Scientist: The target is a bacterial methylated-DNA-[protein]-cysteine S-methyltransferase DNA binding domain-containing protein.

Target sequence: MDFSNGESGKGIFETILDVVRSIPCGHVATYGQIAEKVGTPNARLVGYALSGVNSRYDDVPWHRVINRLGKISVRPSGGMYLQKELLISEGIRFDSEGRVDLEKYGWCVSL

Starting minibinder: MSRLERLLERFERKYKEFLRVMERRGREDPEEAEGQMRDMMYLMQEIKKAKTKEEMEEVLLAAIAYLEDVIRRAR

Folding the sequences together gives this model.
Amino acid sequence: MDFSNGESGKGIFETILDVVRSIPCGHVATYGQIAEKVGTPNARLVGYALSGVNSRYDDVPWHRVINRLGKISVRPSGGMYLQKELLISEGIRFDSEGRVDLEKYGWCVSL
Amino acid sequence: MSRLERLLERFERKYKEFLRVMERRGREDPEEAEGQMRDMMYLMQEIKKAKTKEEMEEVLLAAIAYLEDVIRRAR
Repeated sequence: MDFSNGESGKGIFETILDVVRSIPCGHVATYGQIAEKVGTPNARLVGYALSGVNSRYDDVPWHRVINRLGKISVRPSGGMYLQKELLISEGIRFDSEGRVDLEKYGWCVSL
Repeated sequence: MSRLERLLERFERKYKEFLRVMERRGREDPEEAEGQMRDMMYLMQEIKKAKTKEEMEEVLLAAIAYLEDVIRRAR
């Protein structure tokens, strides 16, 4: 989904989605990295924007956003299983504690 | 009072402050103000969609965080 046809007046939620669209396959970013890039101290906004996108926006790789510990959050919707499977399909490995190595798979912070 | 009621009161206070900011910002930076109105419309729709206490608290927390961010940036 592309909100860019009203680029004048673009809000932070649309900006979050655009930044997430830029995360390459096989890489991950943290909620804090996305928040910093879009100019908010509140990573909660990133989390909320992505919680509503998983079934509605096929072009937003929400699964590539994880927490700062390298872990997938447990979700009431059960999306944790789907997110893990999507990351595995992209070549990302989880360690024995369920963590992704952010140094190996992390997206460049110079976004 | 309940946590939900406290969040609603906090949201209402921040929303009133946001309206004052928007009066000023609409003149000074209309593009930014338009984006912020789109963001608030999105959050209001999400509030209307919330069906459980947990969903409502989650969206109110996000809305309060958003409003605090806007207010801080308007200084």

All structures and binding effects here are predicted, not measured.

Does G35S+E58Q+D69L leave the binder's affinity intact?

Colleague: No, predicted affinity drops sharply. Originally, binder Gly35 makes a backbone hydrogen bond with target Gly9, Glu58 rests against target Tyr48, and Asp69 hydrogen-bonds to target Thr40. Leucine's side chain cannot form that last bond, but the mutant has no reliable pose to show which swap matters.

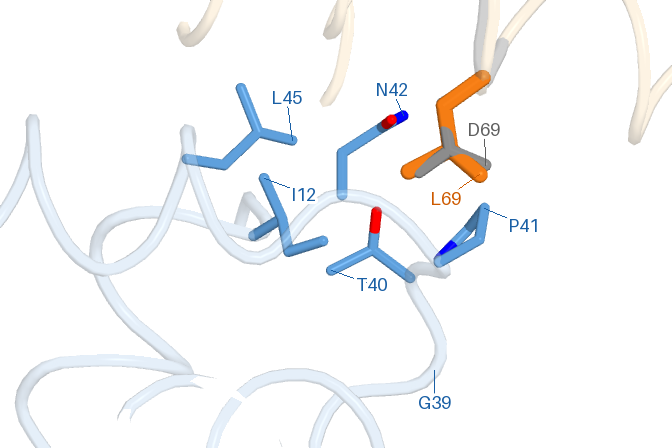
D69L is overlaid on the starting pose near target Thr40, with the old side chain gray, the new one orange and target residues blue. Only one of the repeated predictions is pictured each time, with dashes for its possible hydrogen bonds; the text counts only contacts that most of the models share.

Scientist: Does E34R+G35S+L61I lose or gain affinity relative to the start?

Colleague: It loses a great deal of predicted affinity, with no clear binding mode. Binder Glu34 and Gly35 meet the target loop at Gly9, while Leu61 touches target Arg44. Reversing a charge and adding a side chain may disturb the fit against that loop.

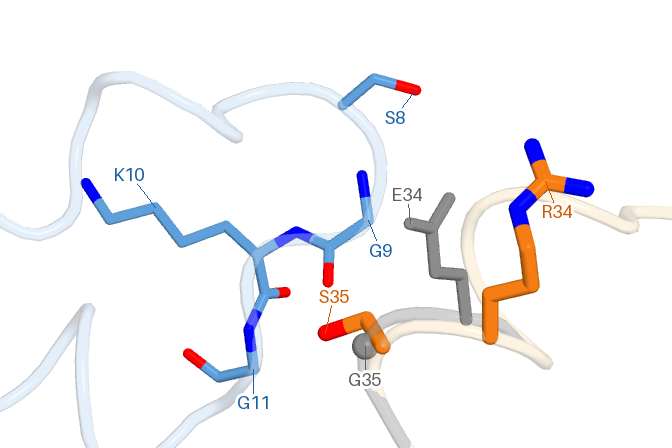
G35S and E34R are overlaid on the starting pose beside target Ser8 through Gly11.

Scientist: Explain whether K51E+Y66M+D69L gains or loses affinity.

Colleague: It loses heavily in the prediction, and its placement is uncertain. Binder Lys51 lies in a loop without steady target contact, whereas Tyr66 covers target Ile12, Phe13 and Leu45. The mutant gives up that ring and Asp69's hydrogen-bonding group, though the loop's charge reversal could also matter.

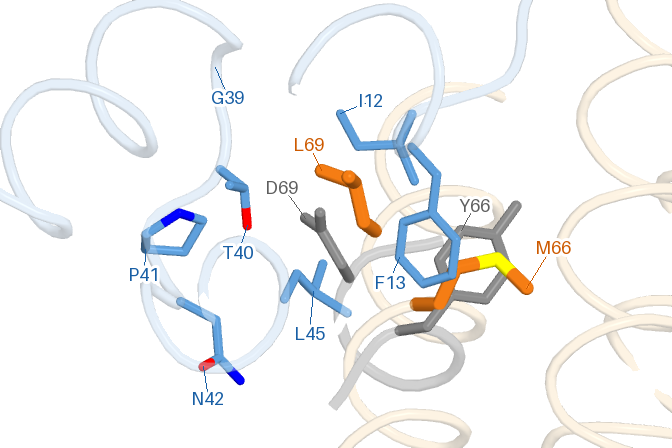
D69L and Y66M appear with target Ile12, Phe13, Thr40 and Leu45.

Scientist: Can you tell me whether L43F+K49R+L61D improves or worsens binding?

Colleague: It greatly worsens predicted binding, leaving no dependable pose. Binder Leu43, against target Phe13, becomes bulkier, and Leu61, against target Arg44, becomes short and charged. Arginine at binder position 49 also keeps a positive charge where lysine sits close to target Arg56.

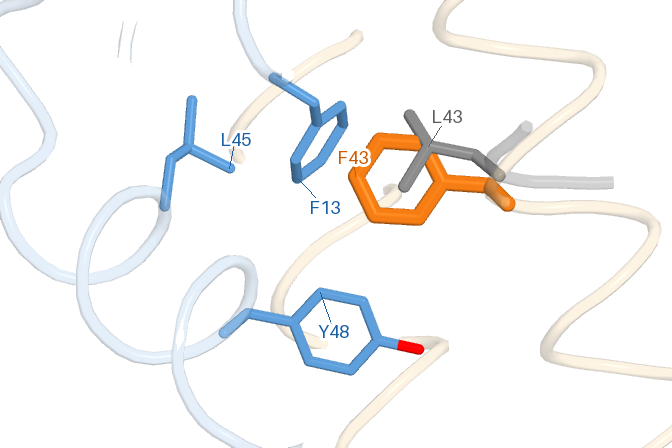
L43F is shown with target Phe13, Leu45 and Tyr48.

Scientist: Does D39H+V59A+R72M preserve affinity?

Colleague: No, computed affinity falls steeply, and no convincing complex emerges. Binder Asp39 hydrogen-bonds to the backbone of target Ile12 and Phe13, a job that probably suits a carboxylate better than a histidine ring. The other swaps alter contacts with target Tyr48 and Pro41.

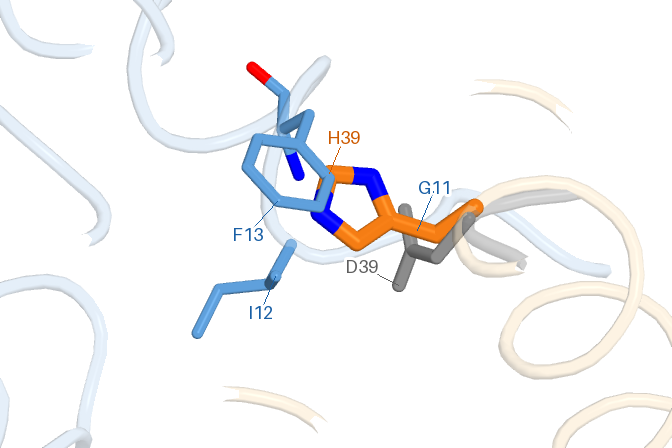
D39H is overlaid on the starting pose by target Gly11, Ile12 and Phe13.

Scientist: Tell me whether L43H+A62R+R72G loses or gains affinity.

Colleague: It is predicted to lose substantially, with no settled pose. Binder Ala62 sits against target Tyr48, where arginine may not fit. Histidine also brings polarity beside target Phe13, and glycine, a poor helix former, replaces the residue touching target Pro41.

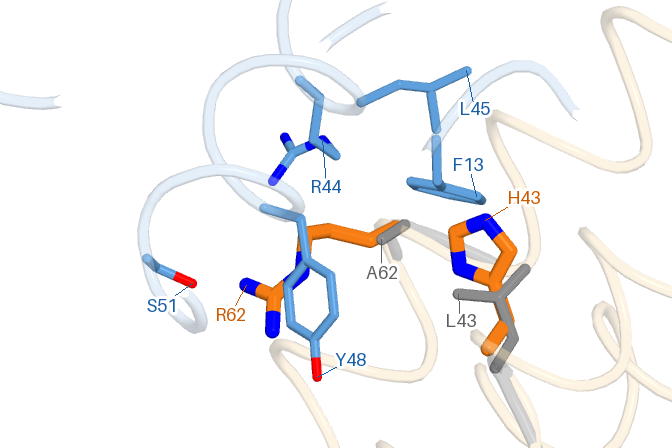
A62R and L43H are overlaid on the starting pose near target Phe13 and Tyr48.

Scientist: Explain whether E58D+A62L+R73V gains or loses affinity.

Colleague: It loses a lot of modelled affinity and cannot be placed reliably. Binder Glu58 and Ala62 both touch target Tyr48, while Arg73 only grazes target Gly39. Crowding at position 62 is again plausible, though not isolated.

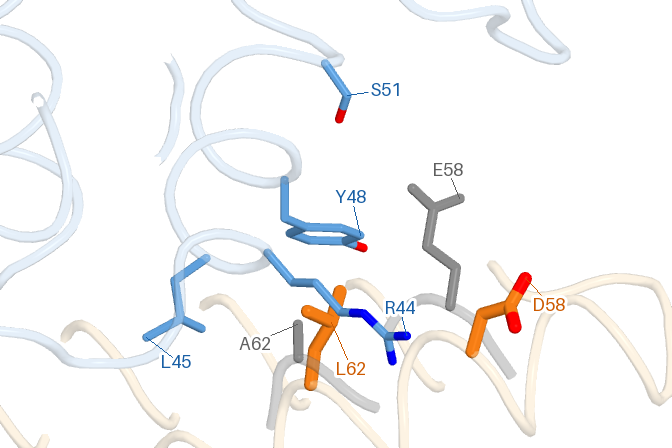
A62L and E58D appear with target Arg44, Leu45 and Tyr48.

Scientist: Does E34Q+D39M+Y42L improve or worsen binding?

Colleague: It worsens predicted binding severely, leaving the pose unresolved. Methionine cannot reproduce binder Asp39's bonds to the target backbone, and leucine offers less surface than Tyr42 to target Phe13 and Tyr48. Either could outweigh the milder swap beside target Gly9.

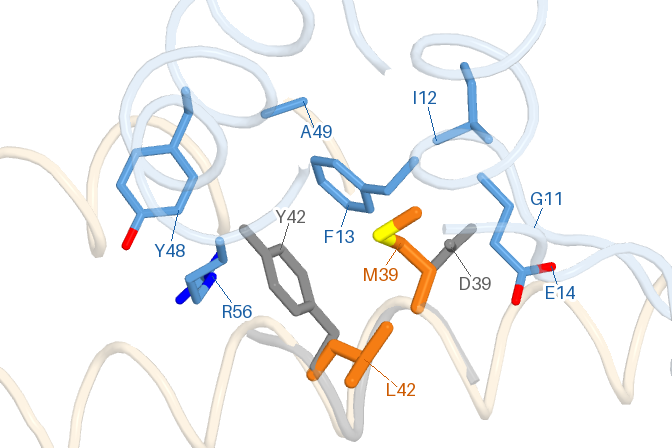
D39M and Y42L are overlaid on the starting pose near target Ile12, Phe13 and Tyr48.

Scientist: Does E58D+Y66M+D69L leave affinity intact?

Colleague: Predicted affinity actually increases, making this the current lead. The pose shifts, and binder Asp58 forms a salt bridge with target Arg44 in place of the old Tyr48 contact. Binder Met66 keeps tyrosine's hydrophobic partners, while Leu69 trades a hydrogen bond for packing against target Ile12, Gly39 and Thr40.

Elsewhere, binder Tyr42, Ala62 and Val70 gain contacts with target Gly52, Leu45 and Ile12, respectively. Hydrogen bonds to target Tyr48 and Asn42 disappear, as does binder Leu61's contact with Arg44. Since Y66M+D69L fares badly with K51E, and E58D with A62L+R73V, the benefit seems to depend on the combination.

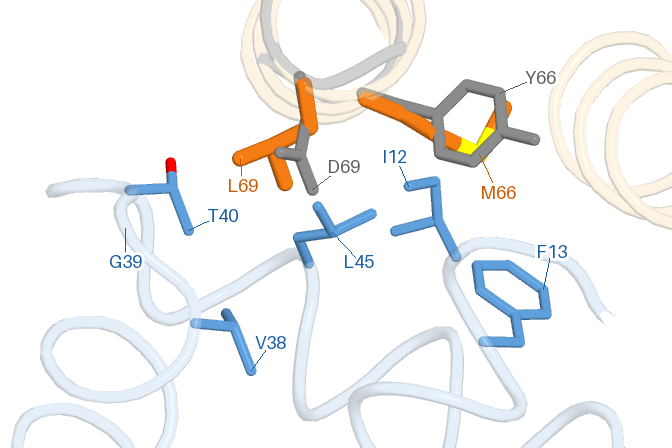
D69L and Y66M appear near target Ile12, Thr40 and Leu45, with the old binder overlaid on the new pose.

Scientist: Does G35A+D39N+R72L lose or gain affinity relative to the current lead?

Colleague: It loses markedly in the prediction, with no trustworthy pose. Binder Gly35 only skims the target, but Asp39 bonds to the backbone of target Ile12 and Phe13, and Arg72 now bonds to that of target Gly39. Neutral asparagine may weaken the first anchor, and leucine's side chain cannot supply the second.

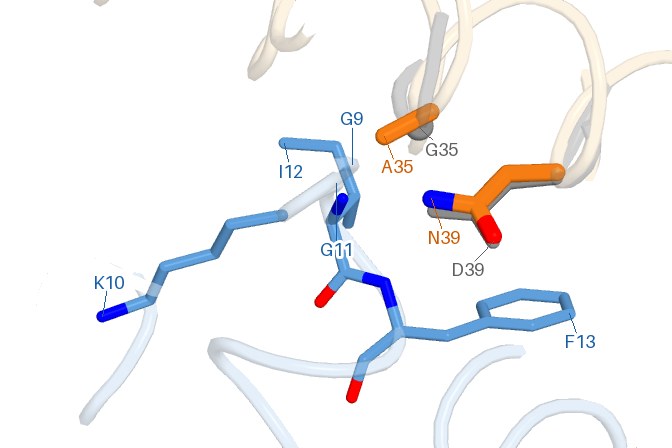
D39N and G35A are overlaid on the earlier pose beside target Gly9 through Phe13.

Scientist: Explain whether E31R+G35A+E57M gains or loses affinity.

Colleague: It gains predicted affinity and becomes the current lead. Binder Glu31 rests on target Ser8, whereas Arg31 just brushes target Gly9. Binder Ala35 skims the same loop as glycine does, and position 57 has no steady contact before or after. These contacts don't explain the gain.

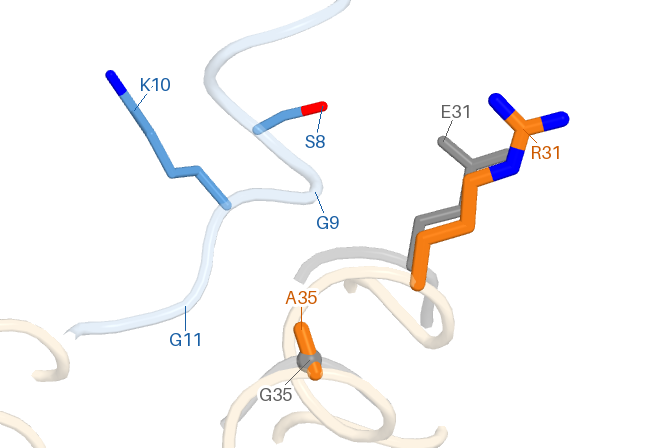
E31R and G35A are shown beside target Ser8 through Gly11.

Scientist: Can you tell me whether A35E+Y42N+A62H improves or worsens binding?

Colleague: It makes computed binding far worse, and the pose is uncertain. In the current lead, binder Tyr42 lies against target Phe13 and Tyr48 and hydrogen-bonds to Ser51, while binder Ala62 nestles against target Leu45 and Tyr48. Asparagine may leave a gap and histidine may crowd its neighbors, while glutamate adds bulk and charge beside the target loop.

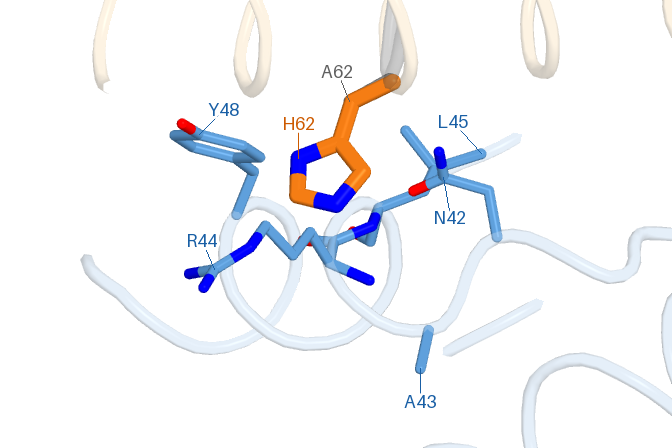
A62H is overlaid on the earlier pose near target Leu45 and Tyr48.

Scientist: Does affinity stay intact with R31T+R38V+L69M?

Colleague: No, it is predicted to drop sharply, without a clear binding mode. Binder Arg31 and Arg38 make only glancing contact with target Gly9 and Arg56. Binder Leu69 fits against target Ile12, Gly39 and Thr40, so its branched shape may suit that spot better than flexible methionine. Threonine and valine could also weaken the binder's second helix.

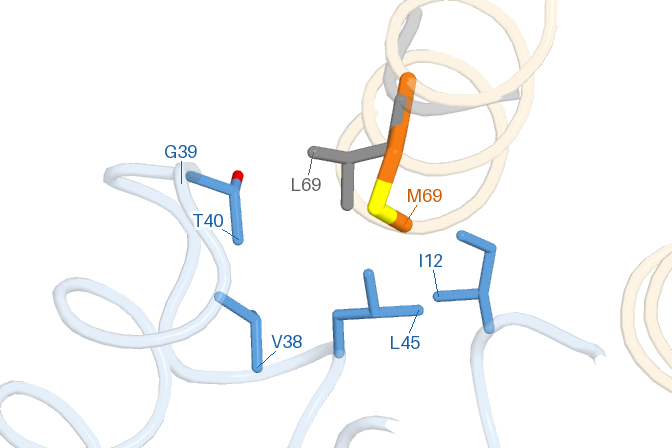
L69M is overlaid on the earlier pose near target Ile12, Gly39 and Thr40.

Scientist: Tell me whether E46D+D58E+L69D loses or gains affinity against the current lead.

Colleague: It loses much of its predicted affinity and has no dependable pose. Two swaps restore starting residues, removing binder Leu69's hydrophobic surface and lengthening the side chain paired with target Arg44. Shortening binder Glu46 may also cost its contact with target Tyr48.

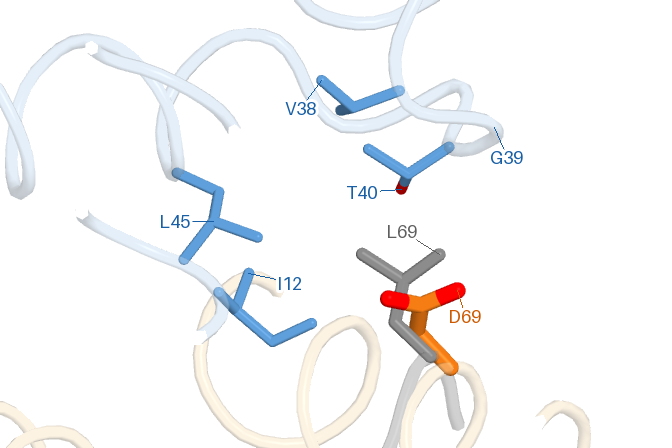
L69D is overlaid on the earlier pose beside target Ile12, Val38 and Thr40.

Scientist: Explain whether E32D+A65N+R73A gains or loses affinity.

Colleague: It suffers a large predicted loss, and its placement is unresolved. Binder Glu32 touches target Gly9, Ala65 sits against target Asn42, and Arg73 bonds to the backbone of target Lys10. Shorter reach at 32, crowding at 65 or removal of the arginine could each contribute.

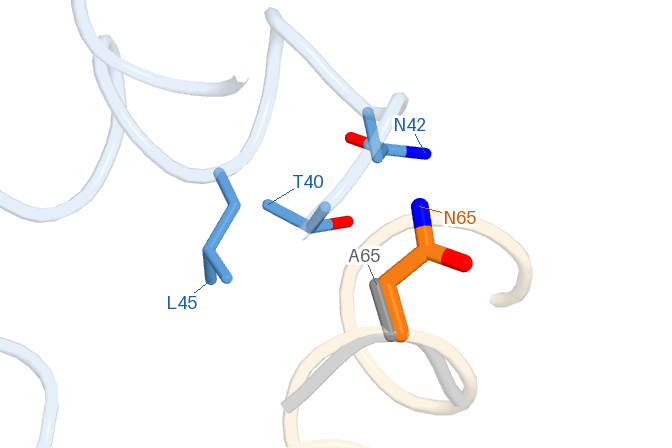
A65N is overlaid on the earlier pose near target Thr40, Asn42 and Leu45.

Scientist: Does E32D+Q36M+L43E improve or worsen binding?

Colleague: It greatly worsens modelled binding, with no convincing complex. Binder Gln36 touches target Gly11 and bonds to the backbone of target Ile12, a bond methionine is ill suited to make. Replacing binder Leu43 puts a charge against target Phe13 and Tyr48, where shedding water is probably costly. E32D recurs here, but is never tested alone.

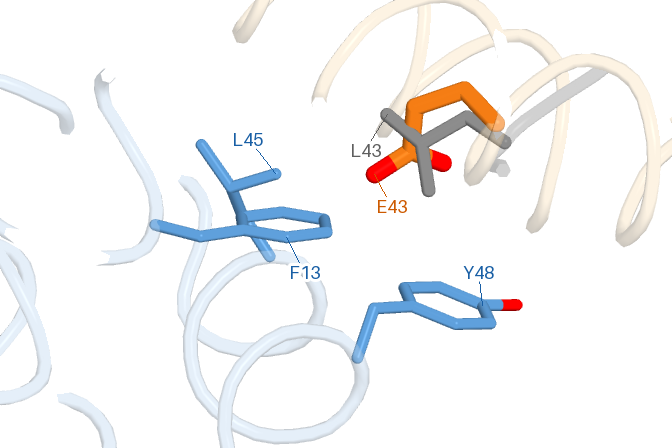
L43E is overlaid on the earlier pose beside target Phe13 and Tyr48.

Scientist: Does R25V+E32S+Q36N leave affinity intact?

Colleague: Predicted affinity actually rises, and this becomes the current lead. Binder Ser32 keeps the contact with target Gly9 and adds a hydrogen bond to the backbone of target Lys10. Binder Asn36 retains the bond to target Ile12 but no longer rests on Gly11. Short polar groups may suit this loop, although Val25, with no steady target contact in the first helix, could act indirectly.

Meanwhile, binder Arg73 moves its hydrogen bond from the backbone of target Lys10 to that of Val38. Binder Tyr42 loses its bond to target Ser51, and Met66 leaves target Phe13.

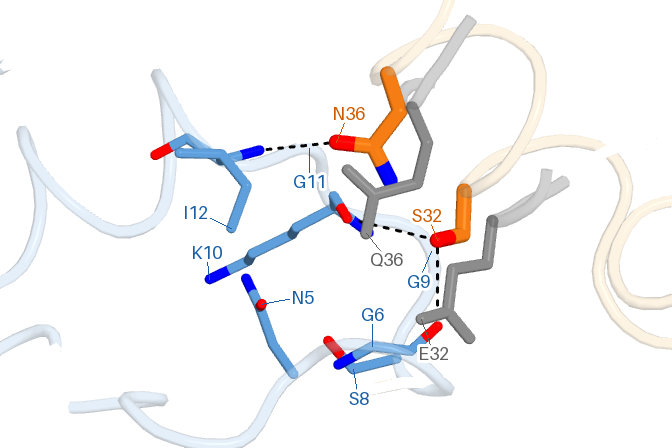
E32S and Q36N appear beside target Gly9 through Ile12.

Scientist: Does L43F+L61Q+V70L lose or gain affinity relative to the current lead?

Colleague: It loses heavily in the prediction, with no reliable pose. Binder Leu43 contacts target Phe13 and Tyr48, and Val70 contacts target Ile12, so larger side chains may overfill both sites. Binder Leu61 bonds to target Asn42 through its own backbone, which glutamine could in principle also do.

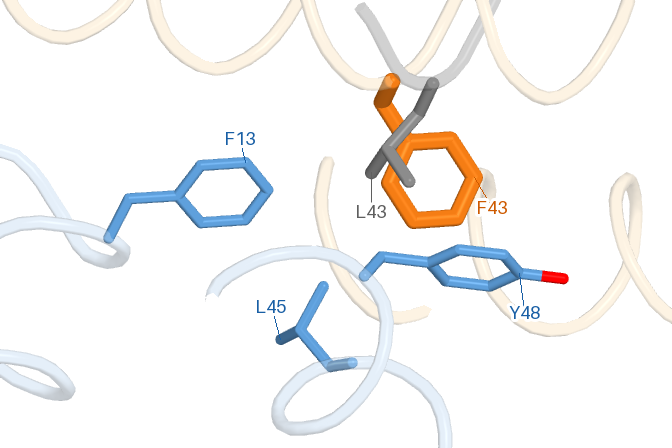
L43F appears with target Phe13, Leu45 and Tyr48.

Scientist: Which design comes out best overall?

Colleague: The one carrying R25V+E31R+E32S+G35A+Q36N+E57M+E58D+Y66M+D69L. It is predicted to bind far better than the start, with a confidently modelled interface.

Final sequence: MSRLERLLERFERKYKEFLRVMERVGREDPRSAEANMRDMMYLMQEIKKAKTKEEMMDVLLAAIAMLELVIRRAR

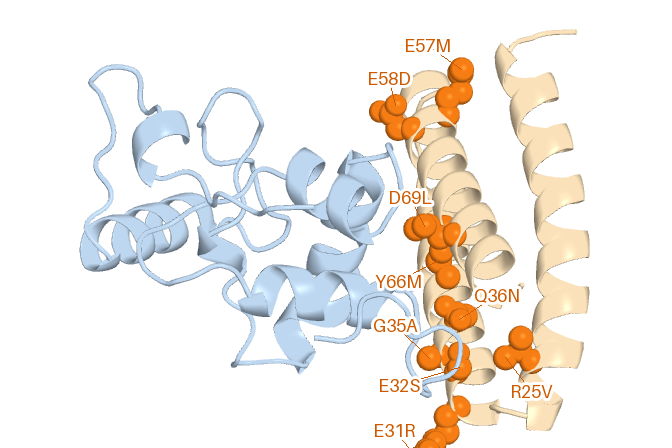
The final complex shows the target in pale blue and the binder in pale orange, with side chains that differ from the start as orange spheres.

Scientist: What does this target want from a binder?

Colleague: The predictions favor hydrophobic cover for target Ile12, Phe13, Leu45 and Tyr48. The binder supplies aromatic Tyr42 and aliphatic Leu43 from its second helix, and small Ala62 with nonpolar Met66, Leu69 and Val70 from its third.

Around that patch, they favor hydrogen bonds to the target backbone. The binder's short polar Asp29, Ser32, Asn36 and Asp39 engage the stretch from target Gly9 to Phe13, while its long Arg72 and Arg73 reach target Gly39 and Val38. Binder Asp58 provides a negative partner for target Arg44.

They disfavor mutants that replace binder Asp39, Tyr42 or Leu43, or enlarge Ala62 or Ala65. Every swap comes with others, so these preferences are inferences, and a swap that fails in one combination may still belong in a better one.